# Substitutions in an antibody Fv against a DUF2442 domain-containing protein

The surface this antibody covers on its target, a DUF2442 domain-containing protein from the Bacteroidota/Chlorobiota group, mixes aromatic and aliphatic side chains with negatively charged aspartates.

Target sequence: MVSITNYYLKGDKKIHFYFSDGTDKTIDFDSFIGDDDLSQPLSDHAYFQKVALYENGRGIYWPNDYDFCPDFLHQYEADEKIMVKDHN

Starting Fv: VH: EVQLLESGGGLVQPGGSLRLSCAASGFTFSNYAMSWVRQAPGKGLEWVSAIYGSGSLTYYADSVKGRFTISRDNSKNTLYLQMNSLRAEDTAVYYCVKALNKGGYAHSSSFDSWGRGTTVTVSS VL: QSVLTQPPSVSEAPGQRVTIACSGSSSDIRARSASWYQQLPGKAPTLLIYYADRRPSGVSDRFSGSKSGTSASLAISGLQSEDEADYYCAAYDDSSDSNVFGGGTKVTVL

A model of the two together, with the target as the first chain:
């Protein structure tokens, strides 16, 4: 089980996370926003910026208690994971 | 309309195995975590296992760790529970349940759709 | 391990209000994400309340939820004979990284 040691907002609906195992990644939350009462408020940029971290890095949440666990965020891969190889 | 239909229950001797299936329809199956919840005769509800939408993360109650394996086939909209080394205390109705929302704490306790259940009886 | 405690039964006259407490044994219980289920006799459970105080579409506003600390509460107002059922709370337990259910509460309409 991992925890979130730090994060920062990267613009739009993106958050960059640092995990307790030394890994980090950016996650785009646009894919989680639907018409339901929990996720729909995230479509508002000012509301999205109100994200907070649970004690001991055990997840993130918004004011309406919509939340995400560190294990999910750590393992999440979007449909378009880009691998770039330098040819220089 | 979300529909969840369990199958594969039956009578089995201690130490035996069963594989439960849950056919899902009415939603984009791969977007949602799924769980198994069981209820022994005359008893309360007990969460058993959960699997995230991609199948990459699985969780188990201590009572079933090492004996049960949750899996899913997103191309067939089907959730599975492989139950090995069955014991009398595994006797229960097993419910297939769908998590309320995508992402989040999908292995949490918010199950917005339940199947009818399938009965597993472990008896010598 | 962490436990969710519910009274085994409550009863009240028709039209009255009952409340069912769901008490977490420690701060590891996430009462803010607590959910409530109704199980009618011989039926599968159905979701009444999620995230402590939210109702899914189609659930009567006679059902309401609240939270305080590690505890959650379900209220049923305007009690009807159709409300006779078992009611379960559930929450995530951080200490065991698992879901837990309360023991259930039988509601009887007198």
């Amino acid at each position: 089980m991992v925890s979130i040691t730090n994060y920062y907002l990267k613009g739009d609906k993106k958050i960059h996370f640092y995990f307790s195992d030394g890994t980090d990644k950016t996650i785009d939350f646009d894919s989680f926003i639907g018409d339901d009462d929990l996720s729909q408020p995230l479509s508002d940029h000012a509301y999205f910026q109100k994200v907070a971290l649970y004690e001991n890095g055990r997840g993130i949440y918004w004011p309406n208690d919509y939340d995400f666990c560190p294990d999910f965020l750590h393992q999440y891969e979007a449909d378009e994971k880009i691998m770039v190889k330098d040819h220089n | 309309e979300v529909q969840l239909l369990e199958s594969g229950g039956g009578l089995v001797q201690p130490g035996g195995s069963l594989r439960l299936s849950c056919a899902a329809s009415g939603f984009t199956f791969s977007n949602y975590a799924m769980s198994w919840v069981r209820q022994a005769p005359g008893k309360g509800l007990e969460w058993v296992s959960a699997i995230y939408g991609s199948g990459s993360l699985t969780y188990y109650a201590d009572s079933v760790k090492g004996r049960f394996t949750i899996s899913r086939d997103n191309s067939k909209n089907t959730l599975y529970l492989q139950m090995n080394s069955l014991r009398a205390e595994d006797t229960a109705v097993y419910y297939c349940v769908k998590a309320l929302n995508k992402g989040g704490y999908a292995h949490s306790s918010s199950f917005d759709s339940w199947g009818r259940g399938t009965t597993v009886t472990v008896s010598s | 391990q962490s436990v969710l405690t519910q009274p085994p039964s409550v009863s009240e006259a028709p039209g009255q209000r009952v409340t069912i407490a769901c008490s977490g044994s420690s701060s590891d219980i996430r009462a803010r994400s607590a959910s409530w289920y109704q199980q009618l006799p011989g039926k599968a459970p159905t979701l009444l309340i999620y995230y402590a105080d939210r109702r899914p579409s189609g659930v009567s506003d006679r059902f309401s939820g609240s939270k305080s600390g590690t505890s959650a509460s379900l209220a049923i107002s305007g009690l009807q004979s159709e409300d006779e059922a078992d009611y379960y709370c559930a929450a995530y337990d951080d200490s065991s990284d698992s879901n837990v259910f309360g023991g259930g509460t039988k509601v009887t309409v007198l």

All structures are computed, and each effect comes from comparing predicted interfaces, not from measurement. Heavy- and light-chain residues carry the prefixes H: and L:, target residues carry none, and numbering is sequential along each chain. Each variant is built from and compared with the reference, the best design so far.

Initially, H:Tyr105 in CDR-H3 lies against Asp67, Phe68 and Cys69 and hydrogen-bonds to the Arg58 backbone. CDR-H2 covers Asp71, Phe72 and Gln75, while the light chain reaches Leu38, Tyr54 and Asp65 through Asp67.

## H:Tyr52→Asn and H:Tyr105→Arg

Judged against the reference, this pair confers greatly diminished predicted binding. It removes the CDR-H2 ring resting on Phe72 and the CDR-H3 ring resting on Phe68. Lost aromatic packing is a plausible cause, but the variant cannot be placed reliably on the target.

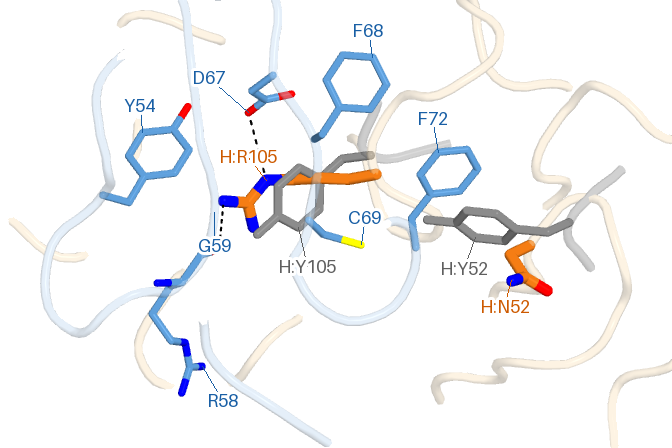
H:Tyr52→Asn and H:Tyr105→Arg near Asp67, Phe68 and Phe72, with old side chains gray, new ones orange and target residues blue. In every panel, a dashed line is a polar contact in that particular model; the text goes by what most predictions agree on, which may be fewer bonds.

## H:Lys102→Trp and H:Tyr105→Val

This variant's predicted binding is judged far worse. In the reference, H:Lys102 of CDR-H3 hydrogen-bonds to the Ser31 backbone and, through its own backbone, to Tyr66. No dependable complex emerges, though valine presumably cannot match the reach of H:Tyr105.

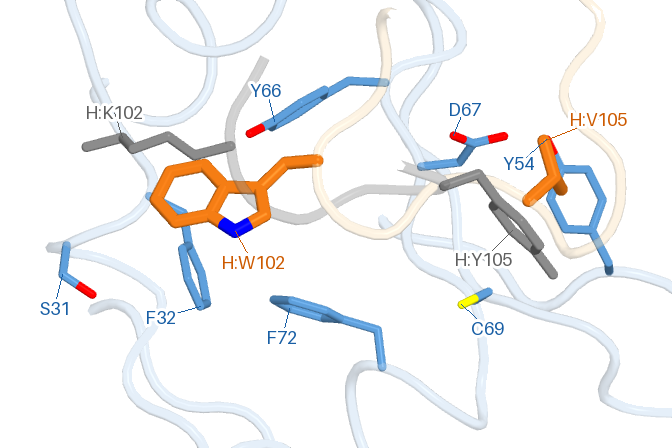
H:Lys102→Trp and H:Tyr105→Val near Ser31, Tyr66 and Asp67.

## H:Asn31→Lys and H:Asn101→Ala

With these substitutions, predicted binding improves. In CDR-H3, H:Asn101 only grazes Leu38 and Tyr66, whereas alanine packs against Tyr66, suggesting that a small nonpolar group suits this ring. H:31 in CDR-H1 makes no lasting contact either way, and L:Arg54 loses its contacts with Leu38 and Asn64. Neither substitution is tested alone, and both enter the reference.

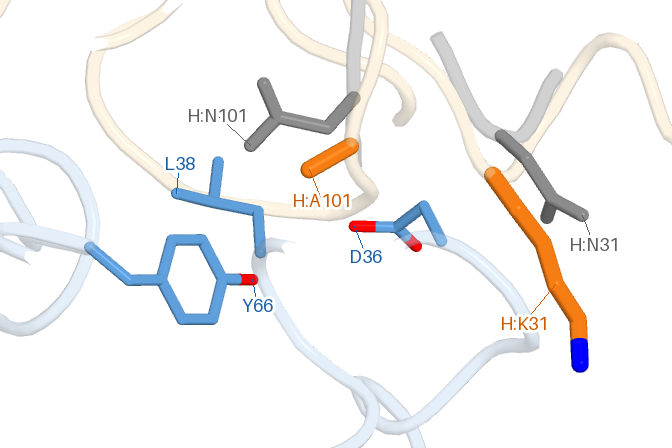
H:Asn31→Lys and H:Asn101→Ala, shown with Asp36, Leu38 and Tyr66.

## H:Tyr52→Asp and H:Tyr105→Arg

This variant is predicted to bind worse. Arginine forms a salt bridge with Asp67 but gives up tyrosine's packing and hydrogen bond. Aspartate scarcely reaches Phe72, and L:Tyr51 slips off Tyr66. The new charge pair apparently cannot repay these losses.

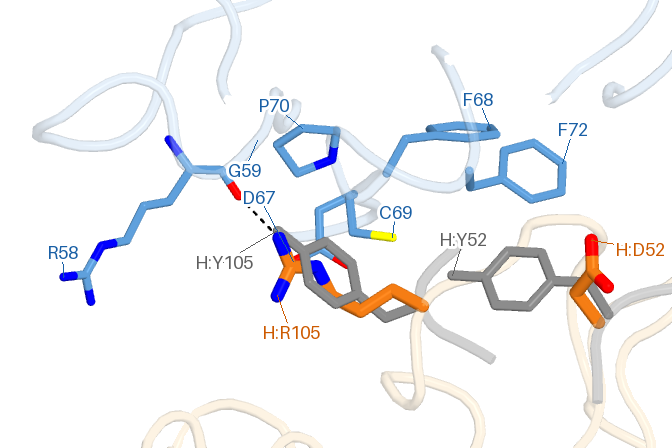
H:Tyr52→Asp and H:Tyr105→Arg near Asp67, Phe68 and Phe72.

## H:Tyr52→Asn, H:Tyr105→Arg and H:His107→Pro

Carrying these substitutions, the Fv is expected to be a far weaker binder. H:His107 in CDR-H3 lightly touches Met1 and Cys69, but the variant's contacts are too uncertain to describe. Adding proline does not rescue the loss of both tyrosines.

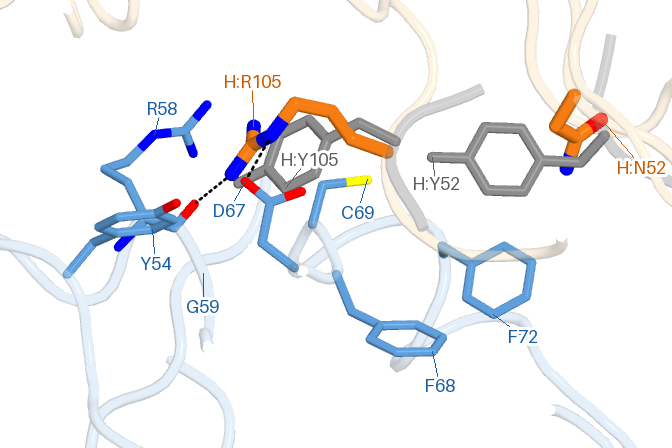
H:Tyr52→Asn and H:Tyr105→Arg near Arg58, Phe68 and Phe72.

## H:Leu57→Met, L:Tyr51→Phe and L:Tyr92→Arg

Against the reference, this set confers diminished predicted binding. Methionine preserves the CDR-H2 packing on Asp71 and Gln75, and arginine in CDR-L3 exchanges a faint Met1 contact for a salt bridge with Asp67. Phenylalanine in CDR-L2 keeps Leu38 and Asp65 but loses Tyr66 and, lacking a hydroxyl, the hydrogen bond to Asp67. The salt bridge from L:Lys67 to Asp65 also disappears, so the cost may be shared.

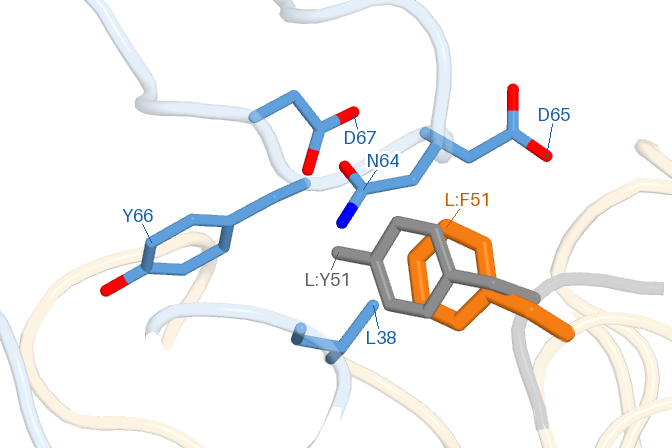
L:Tyr51→Phe near Leu38, Asp65, Tyr66 and Asp67.

## H:Leu57→Asn, H:Gly103→Tyr and L:Arg30→His

Modelled binding is judged far worse, and no trustworthy arrangement is found. H:Gly103 in CDR-H3 skims Phe32, Phe68 and Phe72, where tyrosine may not fit. In CDR-L1, L:Arg30 packs against Tyr54, hydrogen-bonds to the Arg58 backbone and pairs with Asp67, a role that the shorter, mostly neutral histidine is unlikely to fill.

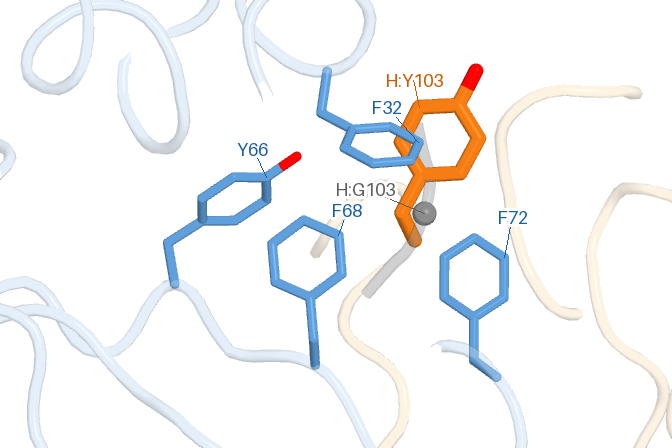
H:Gly103→Tyr near Phe32, Tyr66, Phe68 and Phe72.

## H:Tyr52→Trp, H:Leu57→Gly and H:Tyr105→Leu

With these substitutions, predicted binding weakens sharply. The new contacts cannot be assigned, but glycine has no side chain to cover Asp71 and Gln75, and leucine lacks the ring and hydroxyl of H:Tyr105. A larger ring at H:52 seemingly does not compensate.

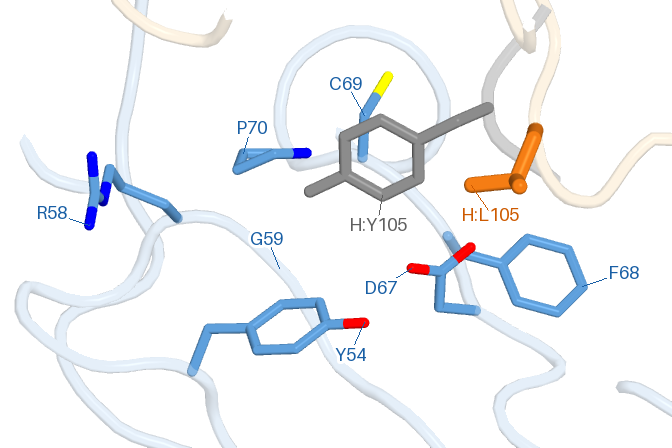
H:Tyr105→Leu near Arg58, Asp67, Phe68 and Cys69.

## H:Gly103→Ser and L:Arg30→Phe

This variant is predicted to bind far worse. Serine settles against Tyr66, but phenylalanine retains none of arginine's contacts with Tyr54, Arg58 and Asp67. L:Lys67 also loses Asp65, and L:Arg32 approaches the similarly charged Arg58. Poorer charge matching probably contributes.

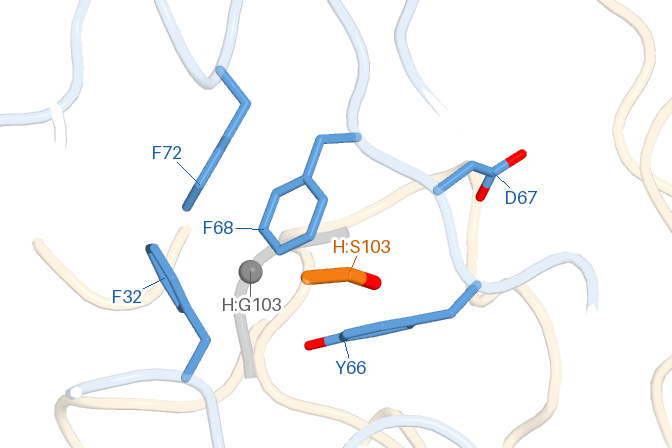
H:Gly103→Ser near Phe32, Tyr66 and Phe68.

## H:Tyr52→Phe and H:Tyr105→Leu

Carrying this pair, the Fv is expected to be a weaker binder than the reference. Phenylalanine keeps Phe72 and adds Asp71, while leucine holds only Phe68, giving up Asp67, Cys69 and the bond to Arg58. The contacts suggest that hydrophobicity alone is insufficient at H:105.

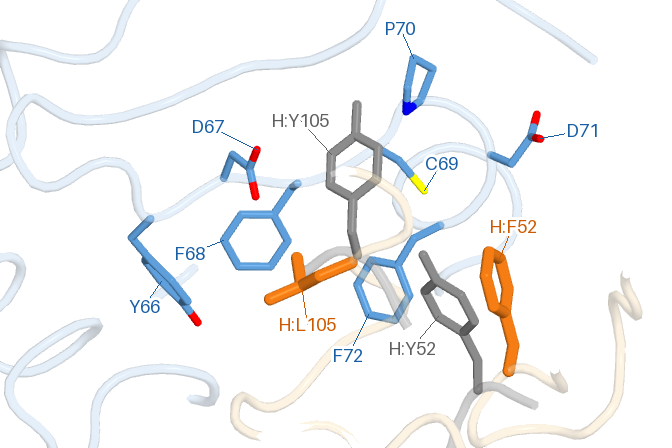
H:Tyr52→Phe and H:Tyr105→Leu near Phe68, Asp71 and Phe72.

## H:Gly55→Val and L:Tyr51→Ala

Judged against the reference, this pair confers improved predicted binding. Where glycine has no stable contact, valine extends CDR-H2 over Phe72, Gln75 and Tyr76. H:Ser54 gains Phe72 and Tyr76, and H:Ala101 gains Leu38. Alanine at L:51 surrenders tyrosine's packing and Asp67 hydrogen bond, merely brushing Asn64 and Asp65, and L:Arg30 loses its bond to Arg58. The added packing plausibly outweighs these losses, and both substitutions are carried forward.

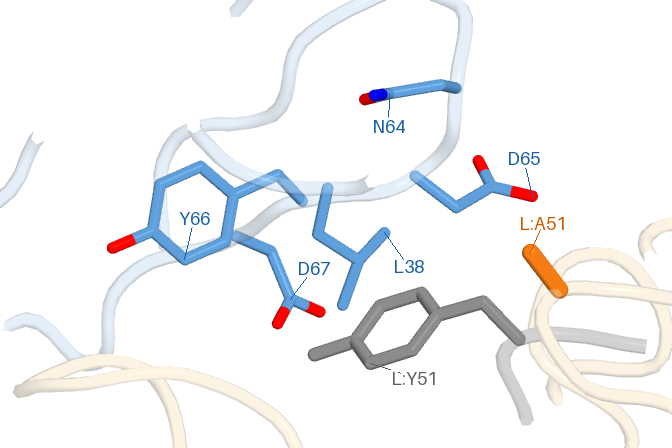
L:Tyr51→Ala near Leu38, Asn64, Asp65 and Asp67.

## H:Tyr52→Asn, H:Gly103→Pro and H:His107→Pro

This variant's computed binding is judged far worse. H:Pro103 packs against Phe32, Tyr66 and Phe68, while H:Pro107 loses histidine's faint contact with Cys69. Asparagine only grazes Cys69 and Phe72, and both H:Ser54 and H:Val55 lose Phe72. A loosened CDR-H2 grip, or prolines constraining CDR-H3, could explain the drop.

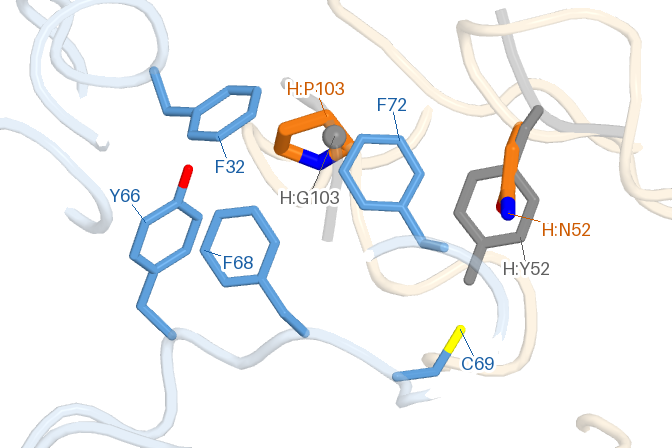
H:Tyr52→Asn and H:Gly103→Pro near Phe32, Tyr66, Phe68 and Phe72.

## H:Ser54→Gly, H:Ser108→Asn and H:Ser110→Tyr

With these substitutions, predicted binding improves. In CDR-H3, the longer asparagine turns a marginal contact with Asp67 into a hydrogen bond, and tyrosine reaches Leu38 from a previously unengaged position. These gains appear to outweigh the loss of H:Ser54 packing on Phe72 and Tyr76 and of a salt bridge between L:Asp94 and Arg58. All three substitutions join the reference.

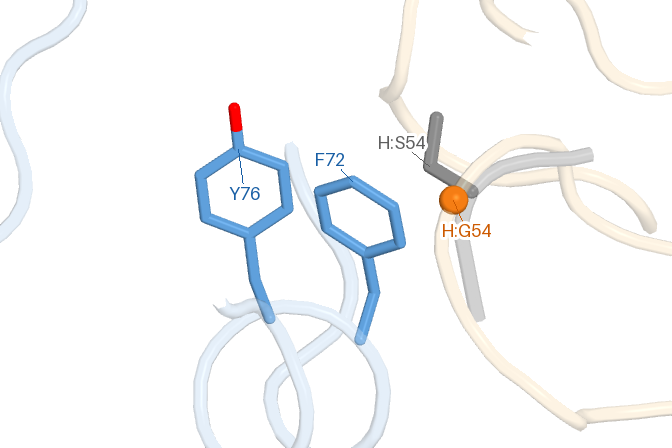
H:Ser54→Gly near Phe72 and Tyr76.

## H:Ala101→Leu and L:Arg30→Thr

This variant is predicted to bind far worse. Leucine keeps Leu38 and Tyr66 and adds Asp36, but neighboring H:Leu100 loses Leu38. Threonine abandons Tyr54 and Asp67, and the salt bridge from L:Arg32 to Asp65 breaks. New light-chain contacts around Asp37 and Leu38 seem a poor exchange for those charge pairs.

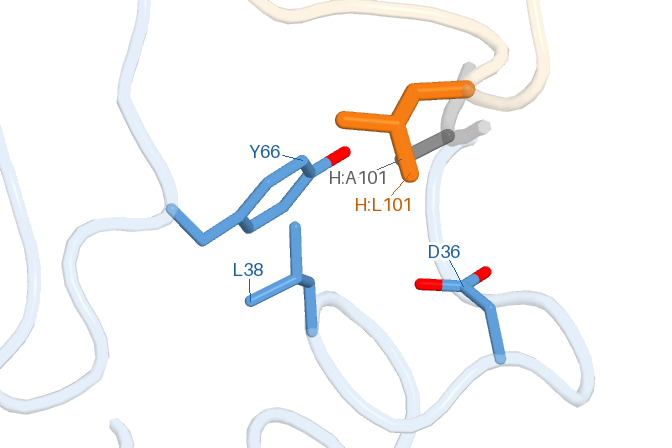
H:Ala101→Leu near Asp36, Leu38 and Tyr66.

## H:Gly53→Thr, H:Ala101→Leu and H:Gly103→Ser

Carrying these substitutions, the Fv is expected to be a far weaker binder. Threonine in CDR-H2 loses glycine's slight touch on Phe72, while leucine adds Asp36 and serine presses against Phe32, Phe68 and Phe72. The Fv shifts, losing H:Leu100 packing on Leu38 and the backbone hydrogen bonds from H:Lys102 to Tyr66 and H:Gly104 to Cys69. Extra bulk may prevent CDR-H3 from seating closely.

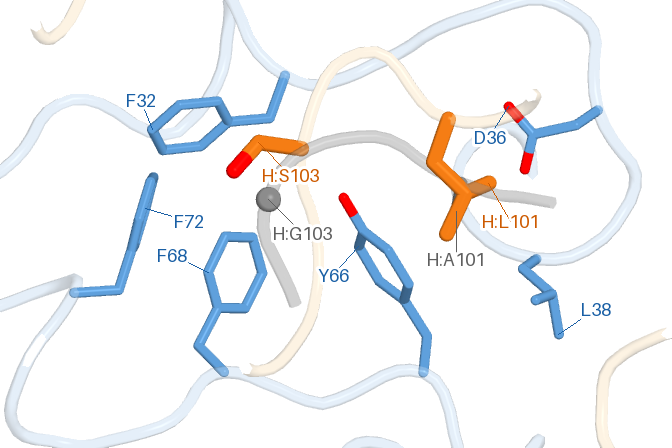
H:Ala101→Leu and H:Gly103→Ser near Phe32, Asp36, Leu38 and Phe68.

## The resulting design and what the target favors

The best design overall combines H:Asn31→Lys, H:Ser54→Gly, H:Gly55→Val, H:Asn101→Ala, H:Ser108→Asn, H:Ser110→Tyr and L:Tyr51→Ala. Its interface is confidently modelled, and its predicted binding is far better than that of the starting Fv.

Final sequence: VH: EVQLLESGGGLVQPGGSLRLSCAASGFTFSKYAMSWVRQAPGKGLEWVSAIYGGVSLTYYADSVKGRFTISRDNSKNTLYLQMNSLRAEDTAVYYCVKALAKGGYAHNSYFDSWGRGTTVTVSS VL: QSVLTQPPSVSEAPGQRVTIACSGSSSDIRARSASWYQQLPGKAPTLLIYAADRRPSGVSDRFSGSKSGTSASLAISGLQSEDEADYYCAAYDDSSDSNVFGGGTKVTVL

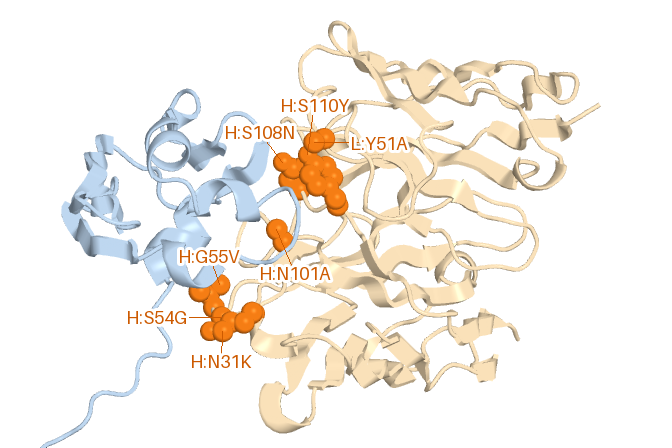
The final complex, with the target pale blue, the binder pale orange and side chains that differ from the start as orange spheres.

The predictions favor aromatic anchors, with H:Tyr105 across Asp67 to Cys69 and H:Tyr52 on Phe72. Around them, they favor nonpolar cover from H:Val55 and H:Leu57 near Phe72 and Gln75, and from H:Leu100 and H:Tyr110 on Leu38. The target's aspartates appear to want positive charges or hydrogen-bond donors, supplied by L:Arg30 and H:Asn108 at Asp67 and L:Arg32 at Asp65. Small residues at H:101 and H:103 seem to let the CDR-H3 backbone bond to Tyr66 and Cys69.

Because the substitutions come in groups, each preference remains an inference. Within that limit, the predictions argue against replacing H:Tyr105 or L:Arg30, putting a small polar residue at H:52, or enlarging H:Ala101 or H:Gly103, even when the larger side chain adds contacts of its own.